# Fitting a minibinder to a Vibrio DUF4402 protein

A tyrosine on a loop marks one end of the binding site on our target, a DUF4402 domain-containing protein from Vibrio. The tail of a 64-residue minibinder gathers around this ring, while the binder's strand pairs with target strands and its long helix lies alongside.

Target sequence: MLLKVNFYLGLFLFTHQSCLALTIVPENMGISFPGIYLSGRGQNAISNPAHNQLYVVRFYVEGQPGKKIIVTVPNNQYLNHNKSSRKIKIRRIFYGCGLSKRGRTKINSNGRSKLLCIGAKIRIGAKIPAGNYSGTIPFEVNYR

Starting binder: SEEERKKGEEKLKKEHDKEFEKQQKEFMEENKKIQEKKKGSSGKWLFLWFNSFLYTEEDLKKAA

Backbone model:
Amino acid sequence: MLLKVNFYLGLFLFTHQSCLALTIVPENMGISFPGIYLSGRGQNAISNPAHNQLYVVRFYVEGQPGKKIIVTVPNNQYLNHNKSSRKIKIRRIFYGCGLSKRGRTKINSNGRSKLLCIGAKIRIGAKIPAGNYSGTIPFEVNYR
Amino acid sequence: SEEERKKGEEKLKKEHDKEFEKQQKEFMEENKKIQEKKKGSSGKWLFLWFNSFLYTEEDLKKAA
Repeated sequence: MLLKVNFYLGLFLFTHQSCLALTIVPENMGISFPGIYLSGRGQNAISNPAHNQLYVVRFYVEGQPGKKIIVTVPNNQYLNHNKSSRKIKIRRIFYGCGLSKRGRTKINSNGRSKLLCIGAKIRIGAKIPAGNYSGTIPFEVNYR
Repeated sequence: SEEERKKGEEKLKKEHDKEFEKQQKEFMEENKKIQEKKKGSSGKWLFLWFNSFLYTEEDLKKAA
């Protein structure tokens, strides 16, 4: 009896130390702007989690219960044209779902955050060439 | 025609969604590896940002 209790207590302490690490549990890790017709006029394309969640990043964060966290996407991110050196700048990042407008939330008592969402806005100039534009955009999750 | 235009738009959207799903799977695996290397303070995710296609009337005709 006592030996089994001590074993489980030791195992519990070991797993409790692992709860300090941040782990991302993804549902969708990309932002999409499906099909944009080039009319010859400038236009915006928006994937905003406040309006729909189909084409936005969606994930949970696991970590230390009760701790505050912040999600950050660096400035000056670009999408690259598949056939030229042309680029489209990401104009705005939208933090949504369980994230505040500044990308803040907390880890709940169960060790997992609410669903967190990231969307974006781009501006497509009137003279940008047709084709595929893509890029890899980093983000970080930190205790705060 | 407008019917041909709509068919072209739908085809381009399907091709985009297919490629987007493929790249999602690839990036989820890469991000898992990054998380395993970065314990304690921060996670860094790589995700492919994919604007499906900036297209012209000519592109629609080809897709239709």

All structures and outcomes here come from computation, and no affinity has been measured. Mutations always refer to the binder. Each design is built on the current lead and compared with it, and only improvements carry forward.

## The far end of the long helix

Q35R replaces a glutamine that rests against target Thr23 and Ile24 and hydrogen-bonds to the Ile24 backbone. The modelled interface is about as good as before. Arg35 finds no steady partner, which suggests that the glutamine's contacts contribute little.

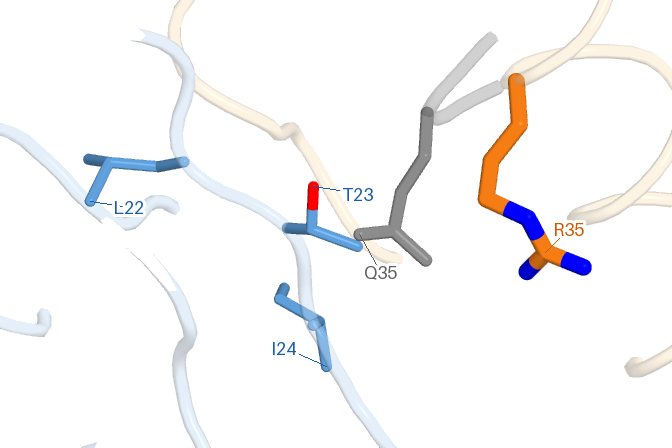
Q35R near target Thr23 and Ile24, with the old side chain gray, the new one orange and target residues blue. Only one of the repeated predictions is pictured each time, with dashes for its possible hydrogen bonds; some don't hold up in repeat predictions, and the text doesn't count them.

Q35I exchanges the same glutamine, with its bond to target Ile24, for a branched hydrocarbon. Again the prediction holds level. Ile35 also lacks a lasting contact, so this position seems tolerant of very different chemistry.

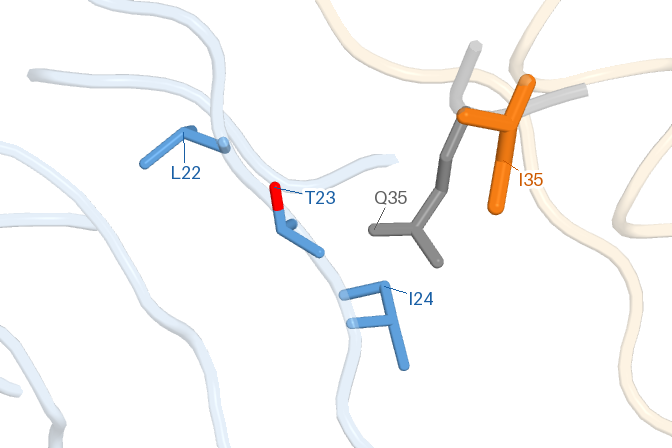
Q35I beside target Leu22, Thr23 and Ile24.

## The strand and its approach

F47T removes a ring that lies against target Met29, Val57, Ile137 and Phe139, at a position whose backbone pairs with Ile137. There is no clear predicted gain or loss. Thr47 only grazes this hydrophobic patch, and the contacts do not explain why that costs so little.

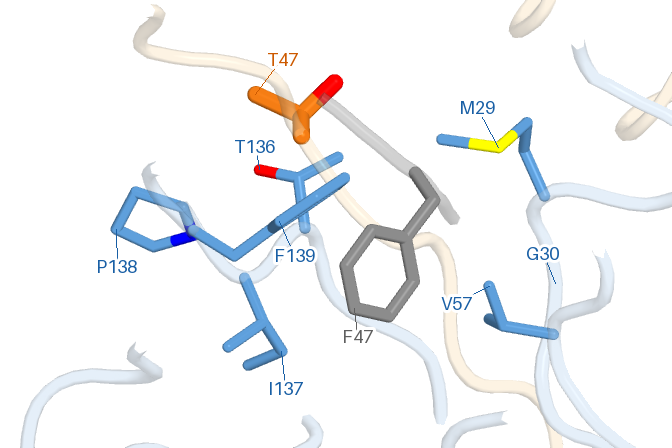
F47T with target Met29, Val57, Ile137 and Phe139.

F50Y adds a hydroxyl to a residue that touches target Ser134 and pairs with the Ile31 backbone. By the model, binding is about as likely as before. Tyr50 meets target Ile31, Leu79, Ile90, Ala120 and Ile137 and pairs with Gly135. These are the partners of binder Trp49 in the starting design, so the strand can apparently slip by one residue.

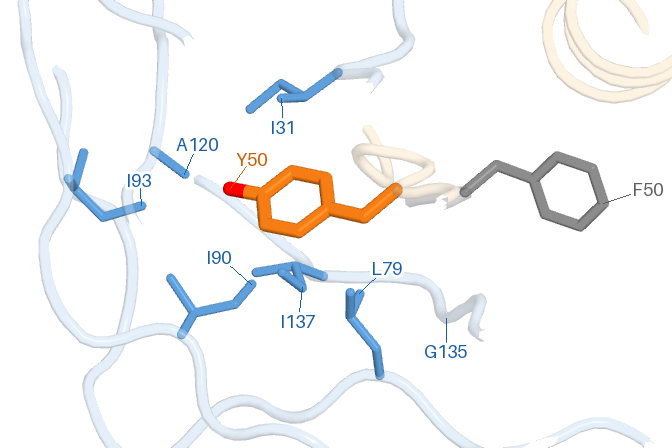
F50Y among target Ile31, Leu79, Ile90 and Ile137.

S42Q lengthens a loop residue that brushes target Leu22, Val141 and Asn142. The modelled interface neither improves nor deteriorates. Gln42 also reaches target Tyr143, but its contacts are probably all too light to matter.

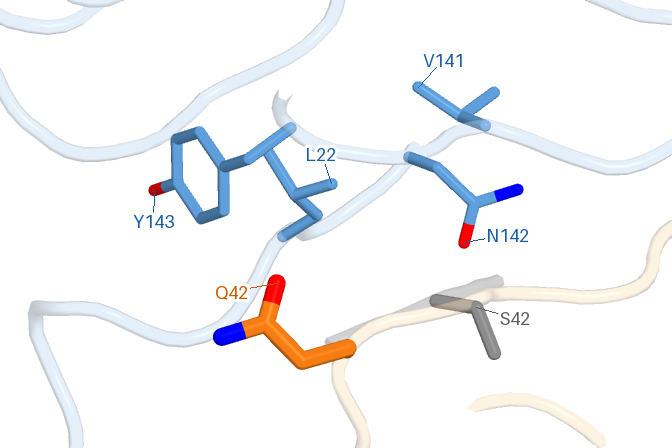
S42Q near target Leu22, Val141, Asn142 and Tyr143.

S52R replaces a serine that sits against target Phe33 and Pro34 and hydrogen-bonds to the backbones of Phe33 and Gly35. The predicted result is essentially unchanged. Arg52 keeps only the packing against Phe33; new contacts elsewhere, such as binder Phe27 with target Met29, may compensate.

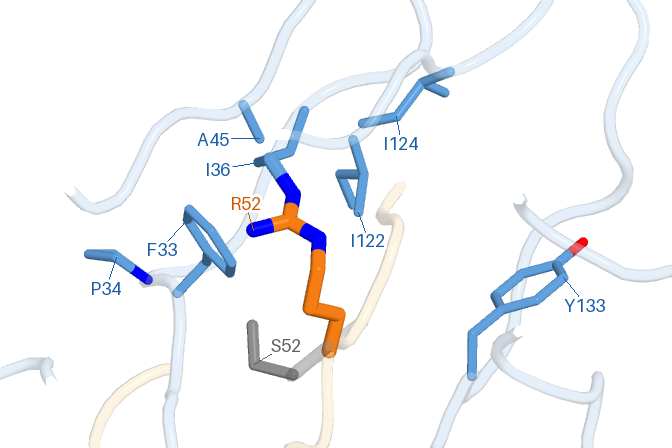
S52R with target Phe33, Pro34 and Tyr133.

F53K puts a flexible, charged chain in place of a phenylalanine that contacts target Gly131 and Asn132 and pairs with Ile36. The modelled interface improves, and this design becomes the current lead. Lys53 merely skims those residues, while binder Glu9 and Asp17 gain contacts with target Tyr37 and Tyr55, respectively. Lysine may suit this polar spot better, or the benefit may come from the binder settling differently.

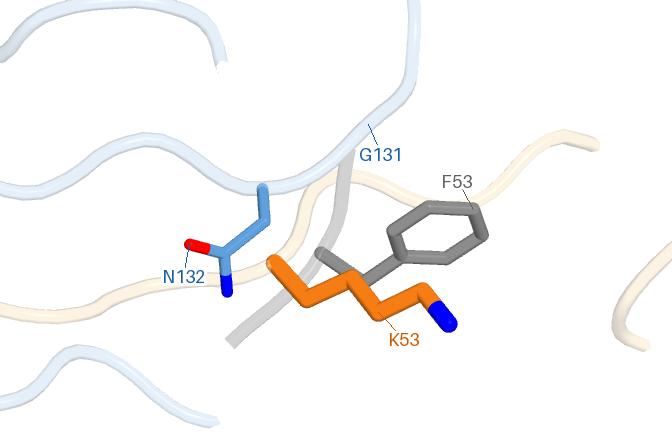
F53K beside target Gly131 and Asn132.

Q35M+S42N changes both the glutamine bonded to target Ile24 and the serine lying loosely by target Val141 and Asn142. The prediction stays level with the current lead. Met35 has no stable partner and Asn42 only brushes target Asn142, consistent with the earlier tolerance at both positions.

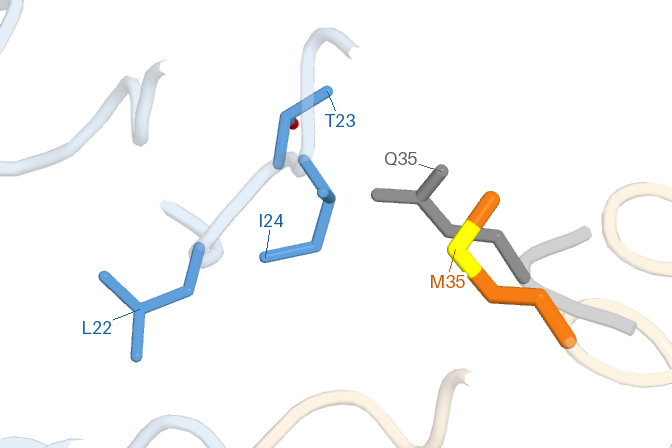
Q35M near target Leu22, Thr23 and Ile24.

N51Y replaces an asparagine that, in the current lead, pairs with target Ile31 and hydrogen-bonds to Ser32 and Asn132. The result is a predicted gain, and the mutation is kept. Tyr51 preserves those bonds and also lies against target Asn132, while binder Lys44 reaches target Ile24. The ring probably adds buried surface without sacrificing polar interactions.

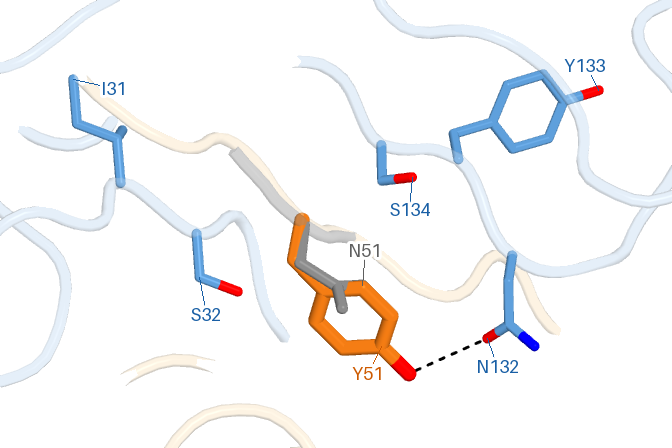
N51Y with target Ile31, Ser32 and Asn132.

W49L+F50T shrinks neighbouring aromatics. Binder Trp49 now pairs with target Met29 and Ile31 and touches Gly135 and Thr136, while binder Phe50 sits among target Ile31, Phe33, Leu79, Ile90, Ala120 and Ile137. By the model this design is more likely to bind, and both mutations carry forward. Leu49 retains the backbone pairing. Thr50 still touches target Leu79 and Ile137 and adds a side-chain hydrogen bond to the Gly135 backbone. Smaller residues may let the strand seat more closely, though neither mutation can be credited alone.

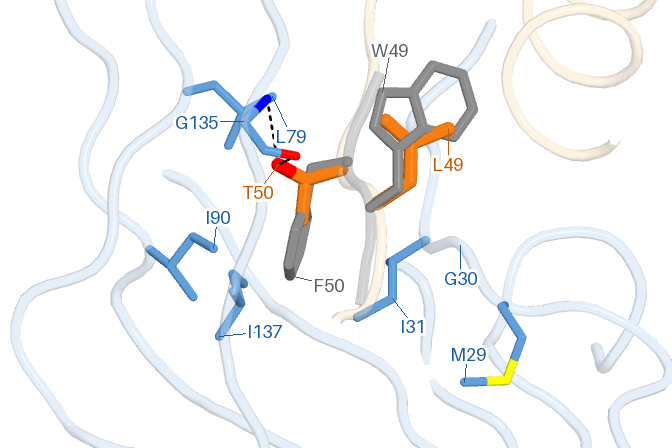
W49L+F50T with target Met29, Ile31, Leu79, Gly135 and Ile137.

## The middle of the helix and the adjoining strand

F20K+L46V alters a helix ring lying over target Gly30, Ile31 and Ser32, and a strand leucine touching target Ile24 and Phe139. The modelled interface deteriorates sharply. Val46 keeps the leucine's partners, whereas Lys20 holds only target Ser32, and binder Asp17 loses target Tyr55. Losing a flat cover for the target strand is the likelier cause, but the pair does not isolate it.

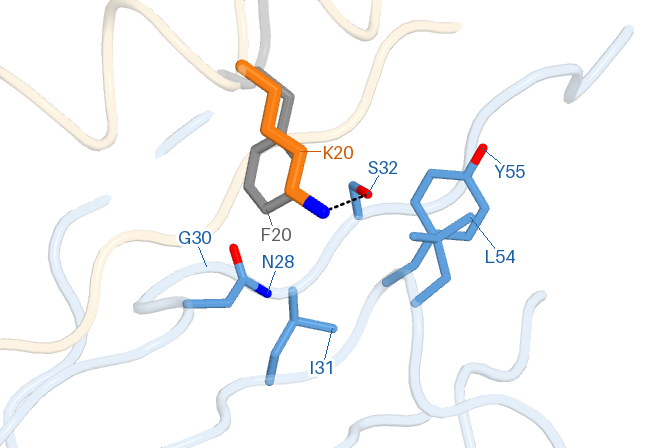
F20K over target Gly30, Ile31 and Ser32.

F27Y adds a hydroxyl to the helix ring that leans on target Thr136. It makes no appreciable predicted difference. Tyr27 keeps the contact and hydrogen-bonds to that threonine, perhaps only repaying the cost of taking both hydroxyls out of water.

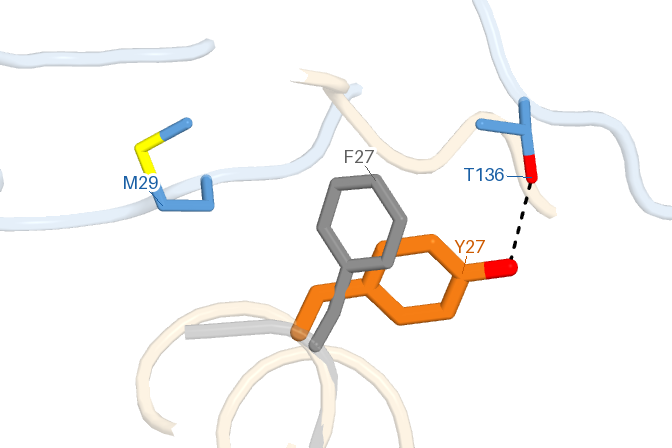
F27Y beside target Met29 and Thr136.

F27V trades the same ring on target Thr136 for a short, branched side chain. A predicted gain follows, giving a new current lead. Val27 scarcely reaches target Met29, but binder Ser41 now pairs with target Leu22, binder Ser42 meets target Tyr143, and binder Thr50 meets target Ile31. Since both aromatics fare alike, removing bulk may help the rest of the interface settle.

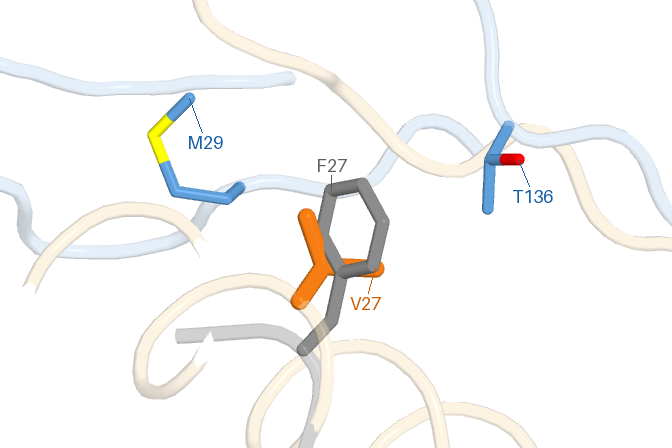
F27V beside target Met29 and Thr136.

## The ends of the strand and the helix alongside

S41V replaces the loop serine whose backbone pairs with target Leu22. The design is about as likely to bind, by the model. Val41 loses the pairing and stays only loosely near target Ala21 and Leu22, so that bond appears dispensable.

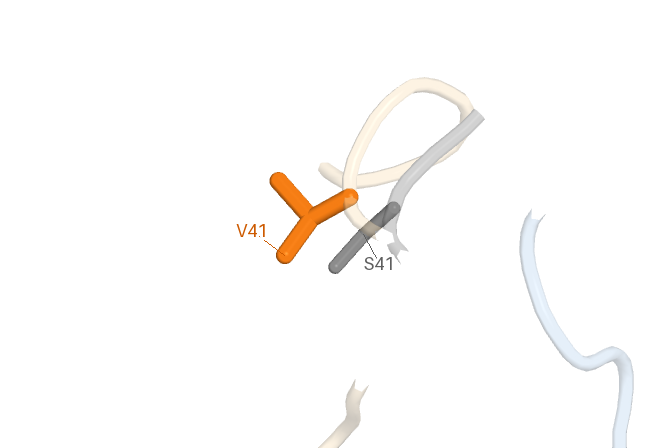
S41V, with no target residue close enough to be drawn.

S52R is now made on the current lead, where the serine touches target Phe33, hydrogen-bonds to its backbone and pairs with Tyr133. The predicted loss is large. Arg52 makes only glancing contacts, the binder shifts, and its helix loses contact with target Pro34 and, through Asp17, with target Tyr55. The starting design tolerates this mutation, so the strand's present seating probably leaves less room for arginine.

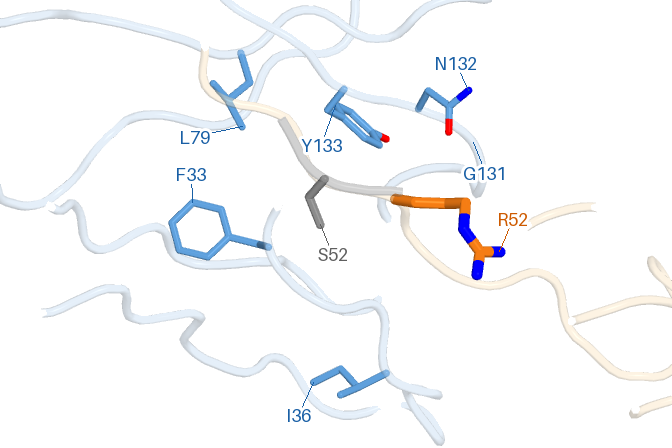
S52R with target Phe33, Gly131, Asn132 and Tyr133.

E9R+Y51H reverses a helix charge beside target Tyr37 and replaces the tyrosine that pairs with target Ile31 and Phe33, touches Ser32 and bonds to Asn132. By the model, binding becomes much less likely. Arg9 still touches Tyr37. His51 keeps the Ile31 pairing and Asn132 packing but loses the bonds to Phe33 and Asn132. That may loosen the strand, although the charge reversal could also contribute.

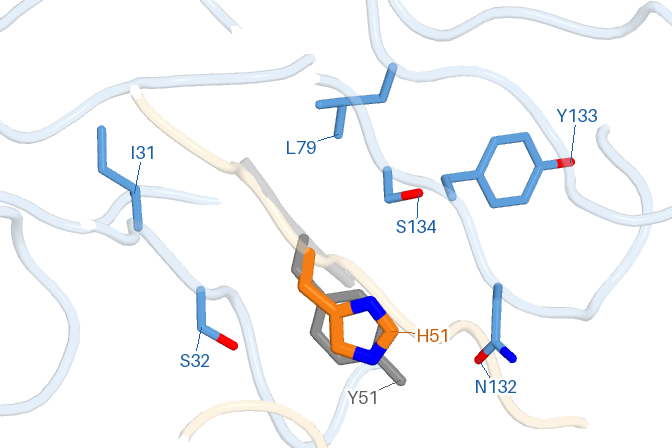
Y51H with target Ile31, Ser32 and Asn132.

L54I reshapes a binder leucine nestled among target Ile36, Leu38, Ile124 and Tyr133 and paired with Gly131. The modelled interface holds steady. Ile54 keeps all of this and adds target Ala130, suggesting that the pocket accepts either aliphatic shape.

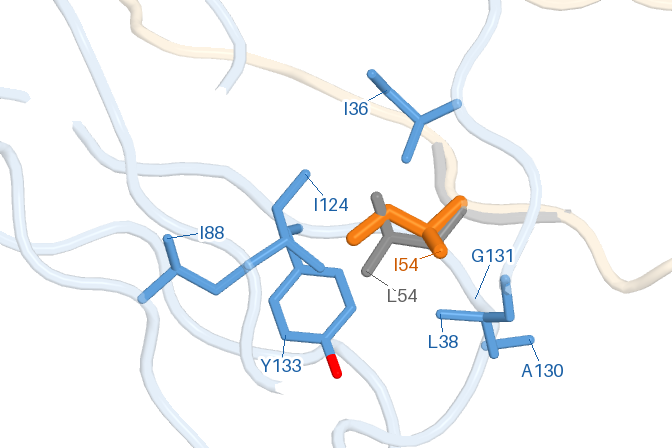
L54I among target Ile36, Leu38, Ile124 and Tyr133.

K53N shortens and neutralizes the lysine resting on target Asn132. The modelled interface deteriorates greatly. Asn53 pairs with the backbone of target Gly131, the binder moves, and binder His16 and Asp17 lose target Pro34 and Tyr55. Gly131 partners binder Leu54 in the current lead, so the strand may have slipped. Polarity alone evidently does not account for lysine's advantage.

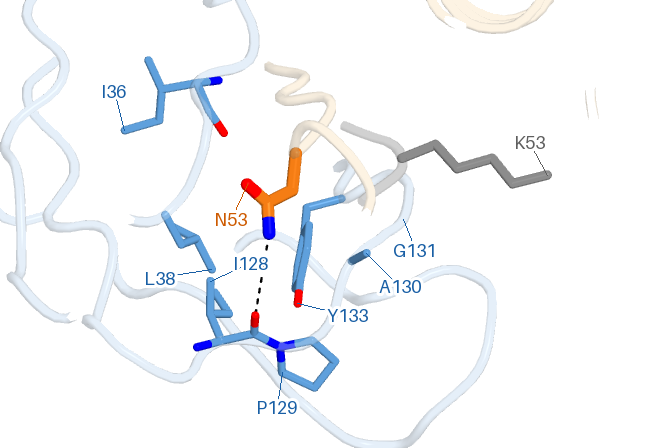
K53N near target Ile36, Gly131 and Tyr133, with the old binder laid onto the new pose.

F20T+K44H replaces the ring covering target Gly30, Ile31, Ser32 and Tyr55, together with a lysine that touches target Leu22 and Ile24 and pairs with Val141. This brings a large predicted loss. Thr20 has no steady contact, His44 turns to target Glu140, and the binder changes position. Either mutation could be responsible, though both designs lacking binder Phe20 fare poorly.

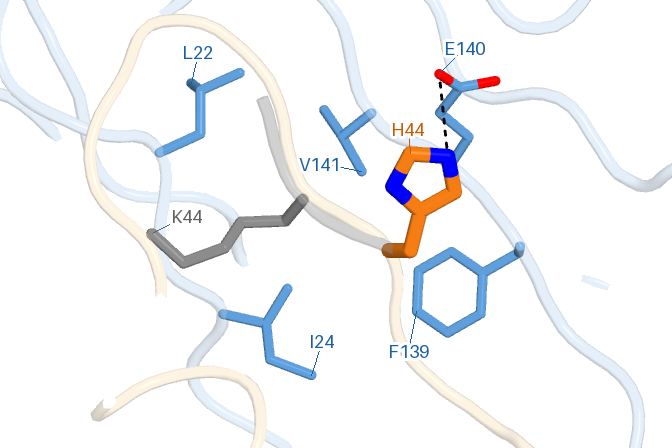
K44H with target Leu22, Ile24, Glu140 and Val141.

## The whole interface

The best design carries F27V+W49L+F50T+N51Y+F53K. Its interface is predicted with confidence and ranks far above that of the starting binder.

Final binder: SEEERKKGEEKLKKEHDKEFEKQQKEVMEENKKIQEKKKGSSGKWLFLLTYSKLYTEEDLKKAA

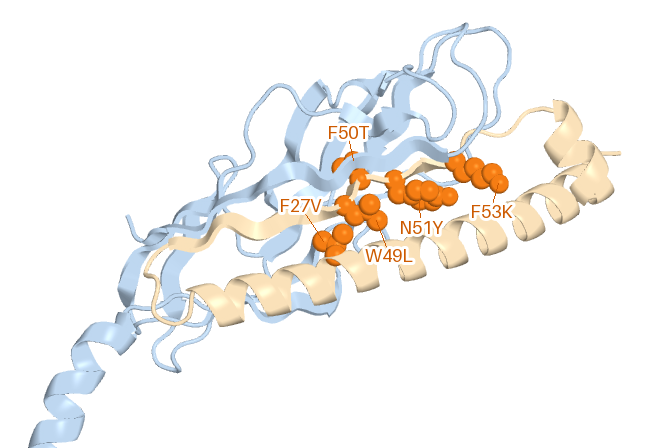
The final complex, with the target pale blue, the binder pale orange and side chains that differ from the start as orange spheres.

The predictions favor a binder strand that pairs with target backbone on both sides and anchors itself with aliphatic side chains. Binder Leu46 meets target Ile24 and Phe139, binder Leu48 meets the patch around target Val57 and Ile137, and leucine or isoleucine at binder position 54 sits by target Ile36 and Tyr133.

Between these anchors, the model prefers binder Leu49 with Thr50, a tyrosine at 51 that both packs and hydrogen-bonds with target Asn132, a small serine at 52 and lysine at 53. On the binder helix, it favors keeping the ring at 20 and using a compact valine at 27. Binder positions 35, 41 and 42 tolerate the substitutions tried.

On this scaffold, the predictions argue against arginine at 52, asparagine at 53, and the paired mutations that remove binder Phe20 or Tyr51.